A phenylalanine at the end of a helix, beside a sheet bearing several hydrophobic side chains, marks this site on AF_0758, an uncharacterized protein from Archaeoglobus fulgidus. The binder is a 92-residue minibinder that faces the site with two helices and a strand. Nothing here is measured: all structures and effects on binding are computed predictions.

Target sequence: NTMTEDMKRSVMSQSLEQSFKKIQYIIHSVSFGEVPSQAVEIELQGGTLTLDKSDPEFIVAFVNYTETNPSNLPCGRVPNSVPLCINLSTGRLYTACTHTGYNFSACTLNHTIGKIVYRYKDWFLTLEAGSVFSKYSNQDYSKLLYEPRILYNATLSTPGKRFLVMTIPLLDGELSIGGSGRFRFVLNEGNSNVSLISVSNLGQDFNDAYVILRGTENKDAWCRFFERSGDVFNTTLDDTKTSYRRCSNSENAMASIKLSNVHEIIVIFRQVLFST

Starting binder: SDRYEIRVRTNDPQLAMLIALEIQYLAFEMGYEVTIYSRGDEVRIRFRGDPDELEEFLDAIRYIAQRFARRSAWYLGKPTPEITVTVHTEDS

The phenylalanine is target F32. Target residues are labelled as such, and all others belong to the binder. Each mutant is made from and compared with the parent, the best design so far.

## Mutant 1

M17F/L18K/Y37L/R71W decreases predicted affinity. In the parent, M17 and L18 on helix 1 cover target F163, I266 and I268, Y37 on strand 2 grazes target N153, and R71 on helix 2 forms a salt bridge with target E189. The mutant cannot be placed reliably. Putting lysine against a hydrophobic patch and removing the salt bridge are both plausible costs.

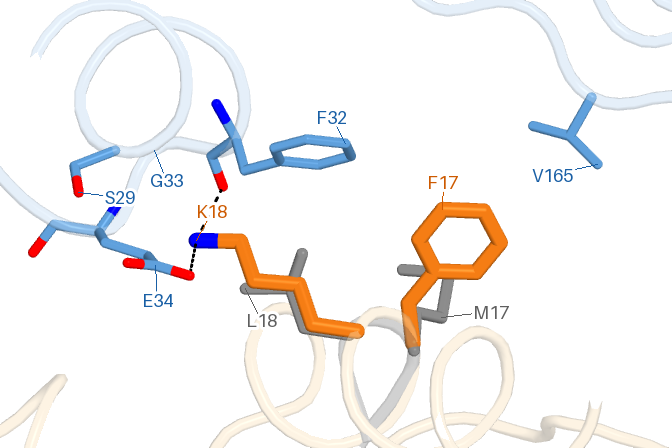
L18K and M17F near target F32 and V165, with the parent overlaid on the new pose, old side chains gray, new ones orange and target residues blue. Here and below, any dashes link polar atoms that lie close in one sampled model; the text goes by what most predictions agree on, which may be fewer bonds.

## Mutant 2

With L18I/Q24F/R67N/Y75K, computed binding goes down. The parent's L18 touches target I268, Q24 hydrogen-bonds to the backbone of target I150, R67 pairs with target E34, and Y75 hydrogen-bonds to target E189 and R270. The new pose is uncertain, but phenylalanine cannot supply Q24's side-chain hydrogen bond, and target R270 may repel a lysine at 75.

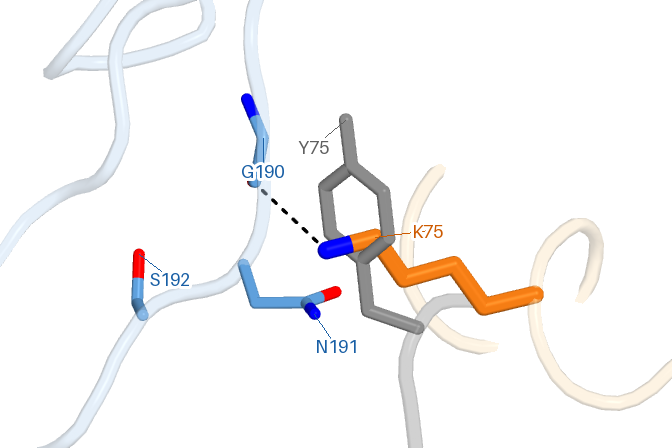
Y75K with target G190, N191 and S192, the parent overlaid on the new pose.

## Mutant 3

Q24W/Y25W/Y37T/F68M lowers predicted affinity, so the starting design remains the parent. There, Q24 and Y25 hydrogen-bond to the target loop at I150 and R149, while F68 rests on target F32. No dependable pose emerges for the mutant. Adjacent tryptophans may crowd the loop, and methionine gives up an aromatic pairing.

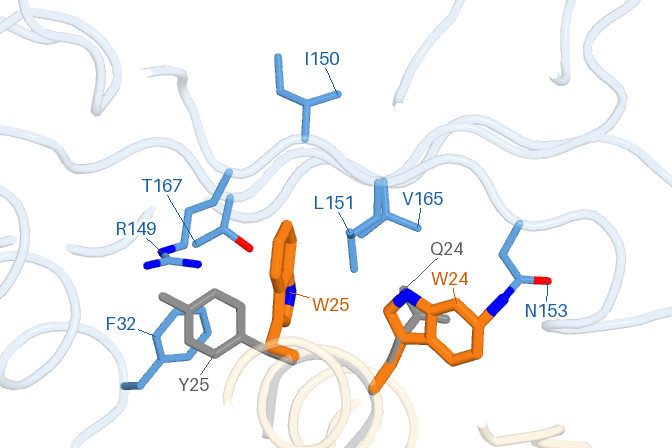
Y25W and Q24W near target R149, I150 and L151, the parent overlaid on the new pose.

## Mutant 4

Y37V/R39E/R70K/S72L increases predicted affinity and becomes the parent. S72 had no stable contact, whereas L72 lies against target F32, a good match of leucine to an aromatic ring. V37, a residue suited to strands, meets target T155. E39 only brushes target L156 and S157, and position 70 makes no lasting contact before or after. Elsewhere, L18 gains target I266 and F68 gains target H28. The added packing probably helps, though no substitution is tested alone.

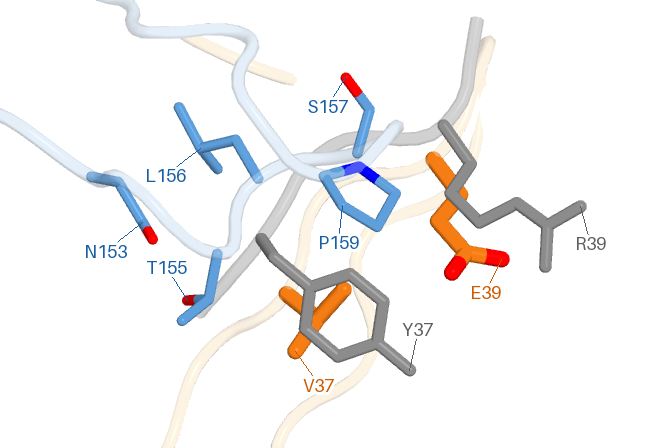
Y37V and R39E beside target N153, T155, L156 and S157.

## Mutant 5

For V37Y/K70R/L72S/L76Q, computed binding goes down sharply. The mutant removes the valine on target T155 and the leucine on target F32, while K70 and L76 had no persistent contacts to lose. Reduced packing is a possible cause, but the pose is too uncertain to confirm it.

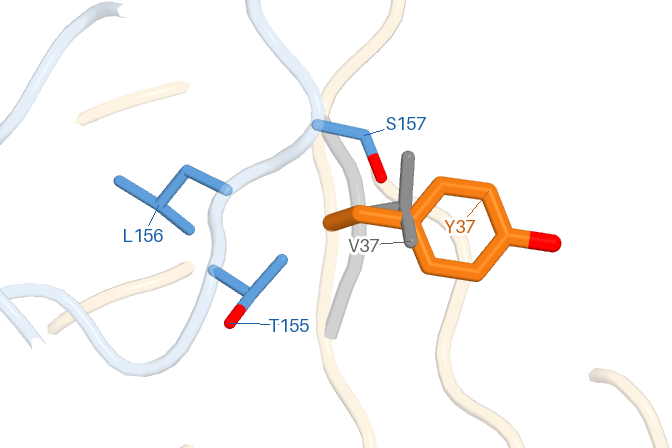
V37Y with target T155, L156 and S157, the parent overlaid on the new pose.

## Mutant 6

L18Y/L72S brings a large decrease in predicted affinity. In the parent, L18 sits on target I266 and I268, and L72 on target F32. The mutant has no trustworthy pose. Tyrosine may be too bulky for the first spot and serine too small and polar for the second, loosening both helices at once.

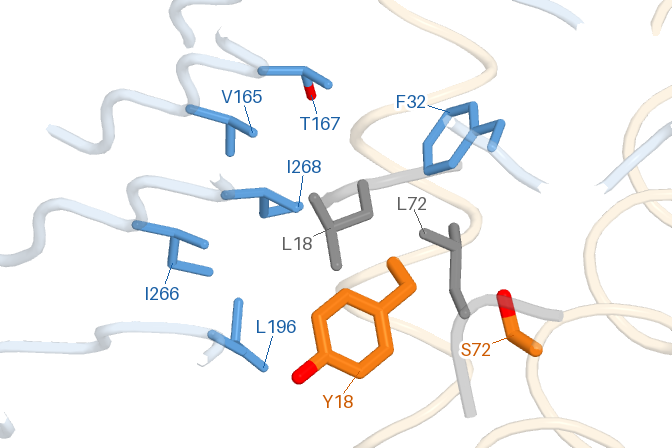
L18Y and L72S among target F32, I266 and I268.

## Mutant 7

Computed binding goes far down with Q24E/L72S. The parent's Q24 lies against target L151, where a negative charge could be costly to bury, and the leucine on target F32 is again removed. With the pose unresolved and both changed together, neither can be singled out.

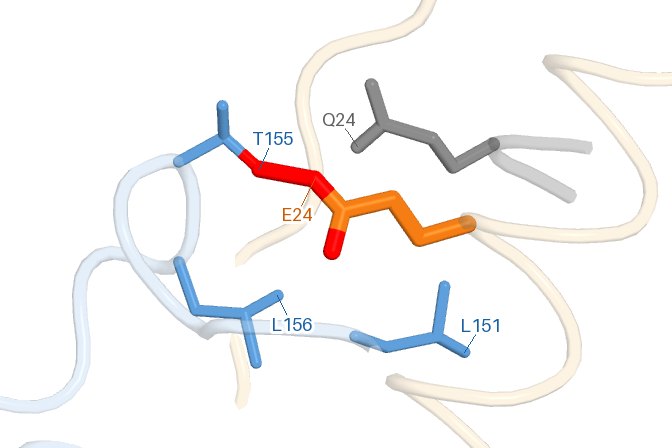
Q24E with target L151, T155 and L156.

## Mutant 8

V37Y/F68A/K70R/L72S leaves predicted affinity about level, and the parent is kept. The binder adopts a different pose. A68 and S72 lose their predecessors' hold on target F32, Y37 skims target S157 and T158, and R70 forms a salt bridge with target E34. That arrangement may offset the lost packing. Since this mutant also carries L72S, the substitution is not always costly, and its effect seems to depend on context.

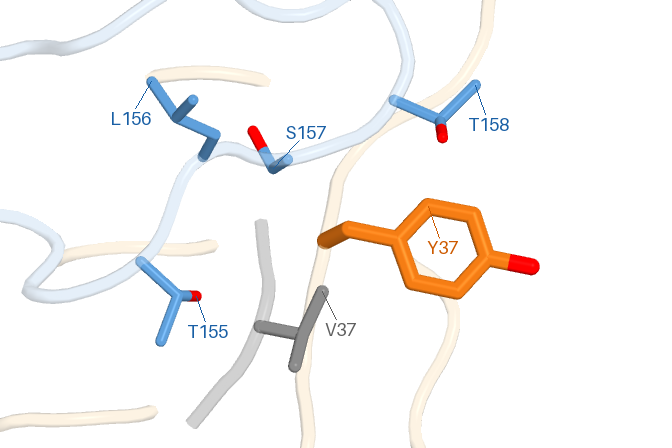
V37Y alongside target T155, L156, S157 and T158.

## Mutant 9

With S38I, computed binding goes up greatly, and this mutant is the new parent. Serine only grazed target S157. Isoleucine nestles against target L156 and F163, and its backbone hydrogen-bonds to the backbones of target T155 and S157. This single substitution earns the credit. Being hydrophobic and β-branched, isoleucine probably both covers the nonpolar patch and holds strand 2 in the extended shape needed for pairing. Helix 2 also gains contacts with target S29 and E34.

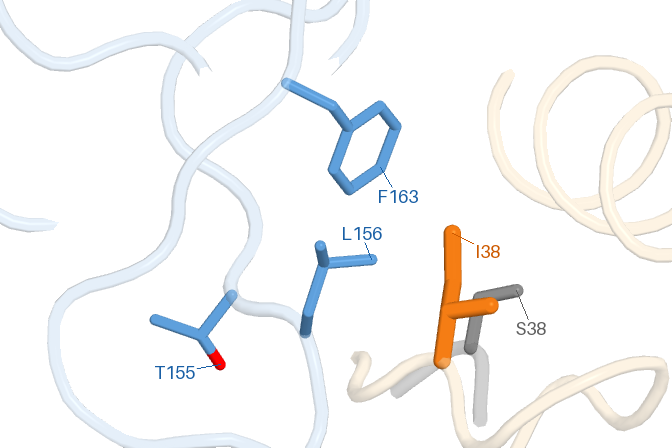
S38I with target T155, L156 and F163.

## Mutant 10

Predicted affinity decreases steeply for Y25W/F28W/L72W. W25 still touches target R149 but loses the tyrosine's hydrogen bonds to target Q24 and the backbone of target E147. W28 additionally reaches target F225, and W72 extends from target F32 to T167 and I268. However, M17 and L18 come away from target V165, and L18 from target I268. The larger rings may prevent helix 1 from seating closely.

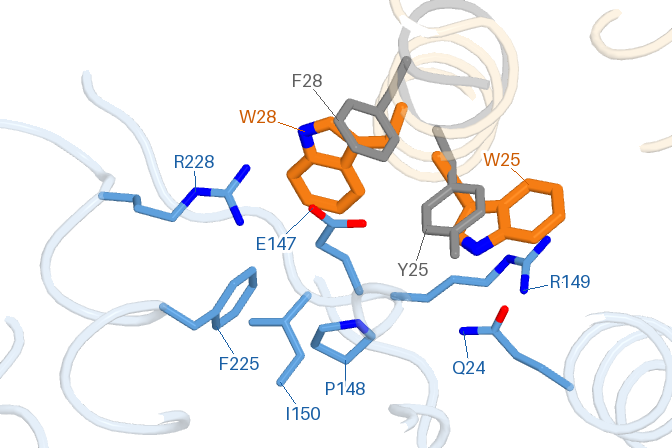
Y25W and F28W near target Q24, E147, R149 and F225.

## Mutant 11

M17E/L72M sends computed binding far down. M17 spanned target F163, V165, E264 and I266, of which E17 keeps only F163. Glutamate suits that hydrophobic surface poorly and may be repelled by target E264. The pose shifts, with M72 leaving target F32 for target I266 and I268, and Q14 losing its hydrogen bond to target S198.

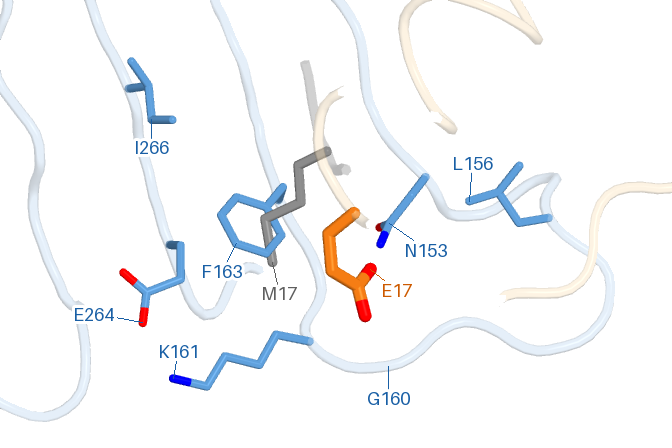
M17E with target F163, E264 and I266.

## Mutant 12

M17T/F28W/Y63D greatly decreases predicted affinity. In the parent, F28 leans on target E147 and Y63 scarcely reaches target Y25. Threonine is probably too short to replace M17 across target F163, V165 and I266, but no reliable pose is available to test that explanation.

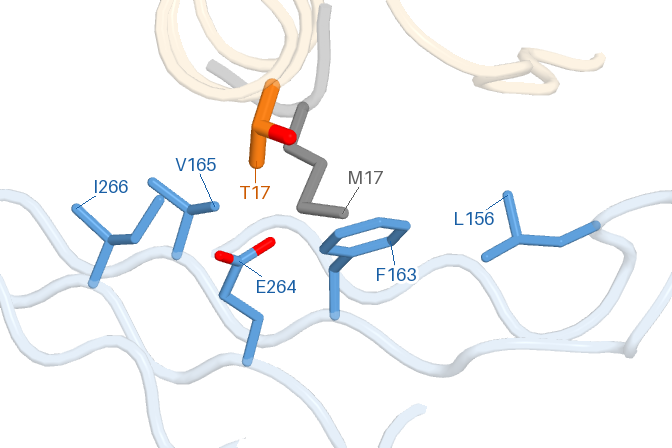
M17T with target F163, V165, E264 and I266.

## Mutant 13

Computed binding goes up with Q14W/M17R/F28Y, and all three substitutions are carried forward. W14 trades a hydrogen bond to target S198 for packing across target E264 as well as I266. R17 keeps methionine's contacts with target V165 and I266 and forms a salt bridge with target E264, so its long chain and charged tip appear to suit this mixed surface. Y28 stays against target E147 and, with its added hydroxyl, hydrogen-bonds to the backbones of target L145 and E147. Q24 also gains hydrogen bonds to the target loop, while E22 loses a salt bridge to target R149. The individual contributions cannot be separated.

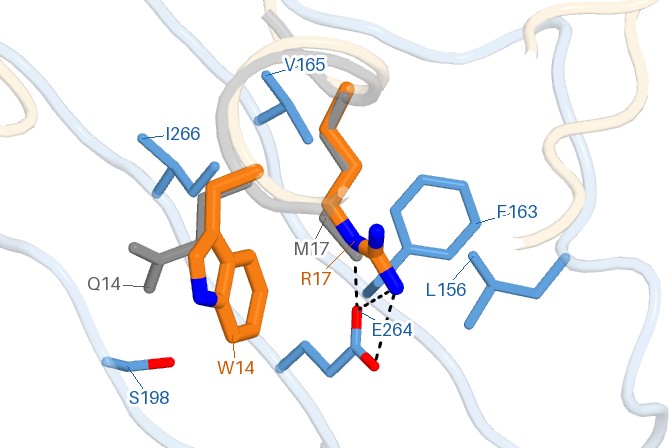
M17R and Q14W near target V165, S198, E264 and I266.

## Mutant 14

With Y28K/Y75D, predicted affinity decreases sharply. K28 forms a salt bridge with target E147, and D75 one with target R270. In exchange, both tyrosines' hydrogen bonds to the target backbone disappear, along with Y75's packing against target F32, N193 and I268. The new charge pairs apparently cannot replace rings that both pack and hydrogen-bond.

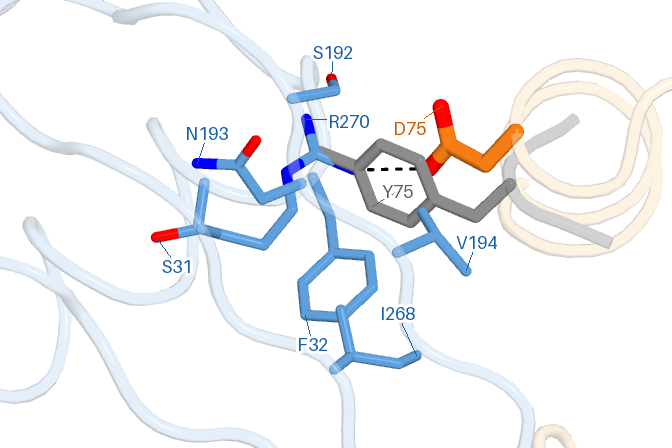
Y75D among target S31, F32, V194, I268 and R270.

## The resulting design

Mutant 13 is the best overall, with predicted affinity far above that of the start. It carries Q14W/M17R/F28Y/Y37V/S38I/R39E/R70K/S72L, and its interface is modelled with confidence.

Final binder: SDRYEIRVRTNDPWLARLIALEIQYLAYEMGYEVTIVIEGDEVRIRFRGDPDELEEFLDAIRYIAQRFAKRLAWYLGKPTPEITVTVHTEDS

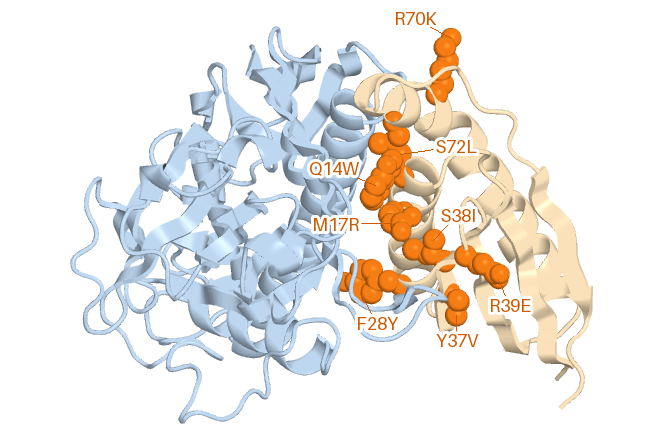
The final complex, with the target pale blue, the binder pale orange and side chains that differ from the start as orange spheres.

## What this target wants

The predictions favor a strand that pairs with target T155 and S157, with isoleucine at binder position 38 covering target L156 and F163. This is the only preference isolated by a single substitution. The others are inferred from contacts and combined changes.

On helix 1, they favor W14, L18 and L21 over the target's hydrophobic sheet, and a long side chain at 17, with arginine also reaching target E264. Q24, Y25 and Y28 supply hydrogen bonds along and beside the target loop. On helix 2, F68, L72 and Y75 surround target F32 while R71 pairs with target E189, although a different pose manages without F68 and L72.

Changes to avoid, all seen in combinations with lower predicted affinity, include glutamate or threonine at 17, lysine or tyrosine at 18, tryptophan at 25 or 28, and charged replacements for the tyrosines at 28 and 75.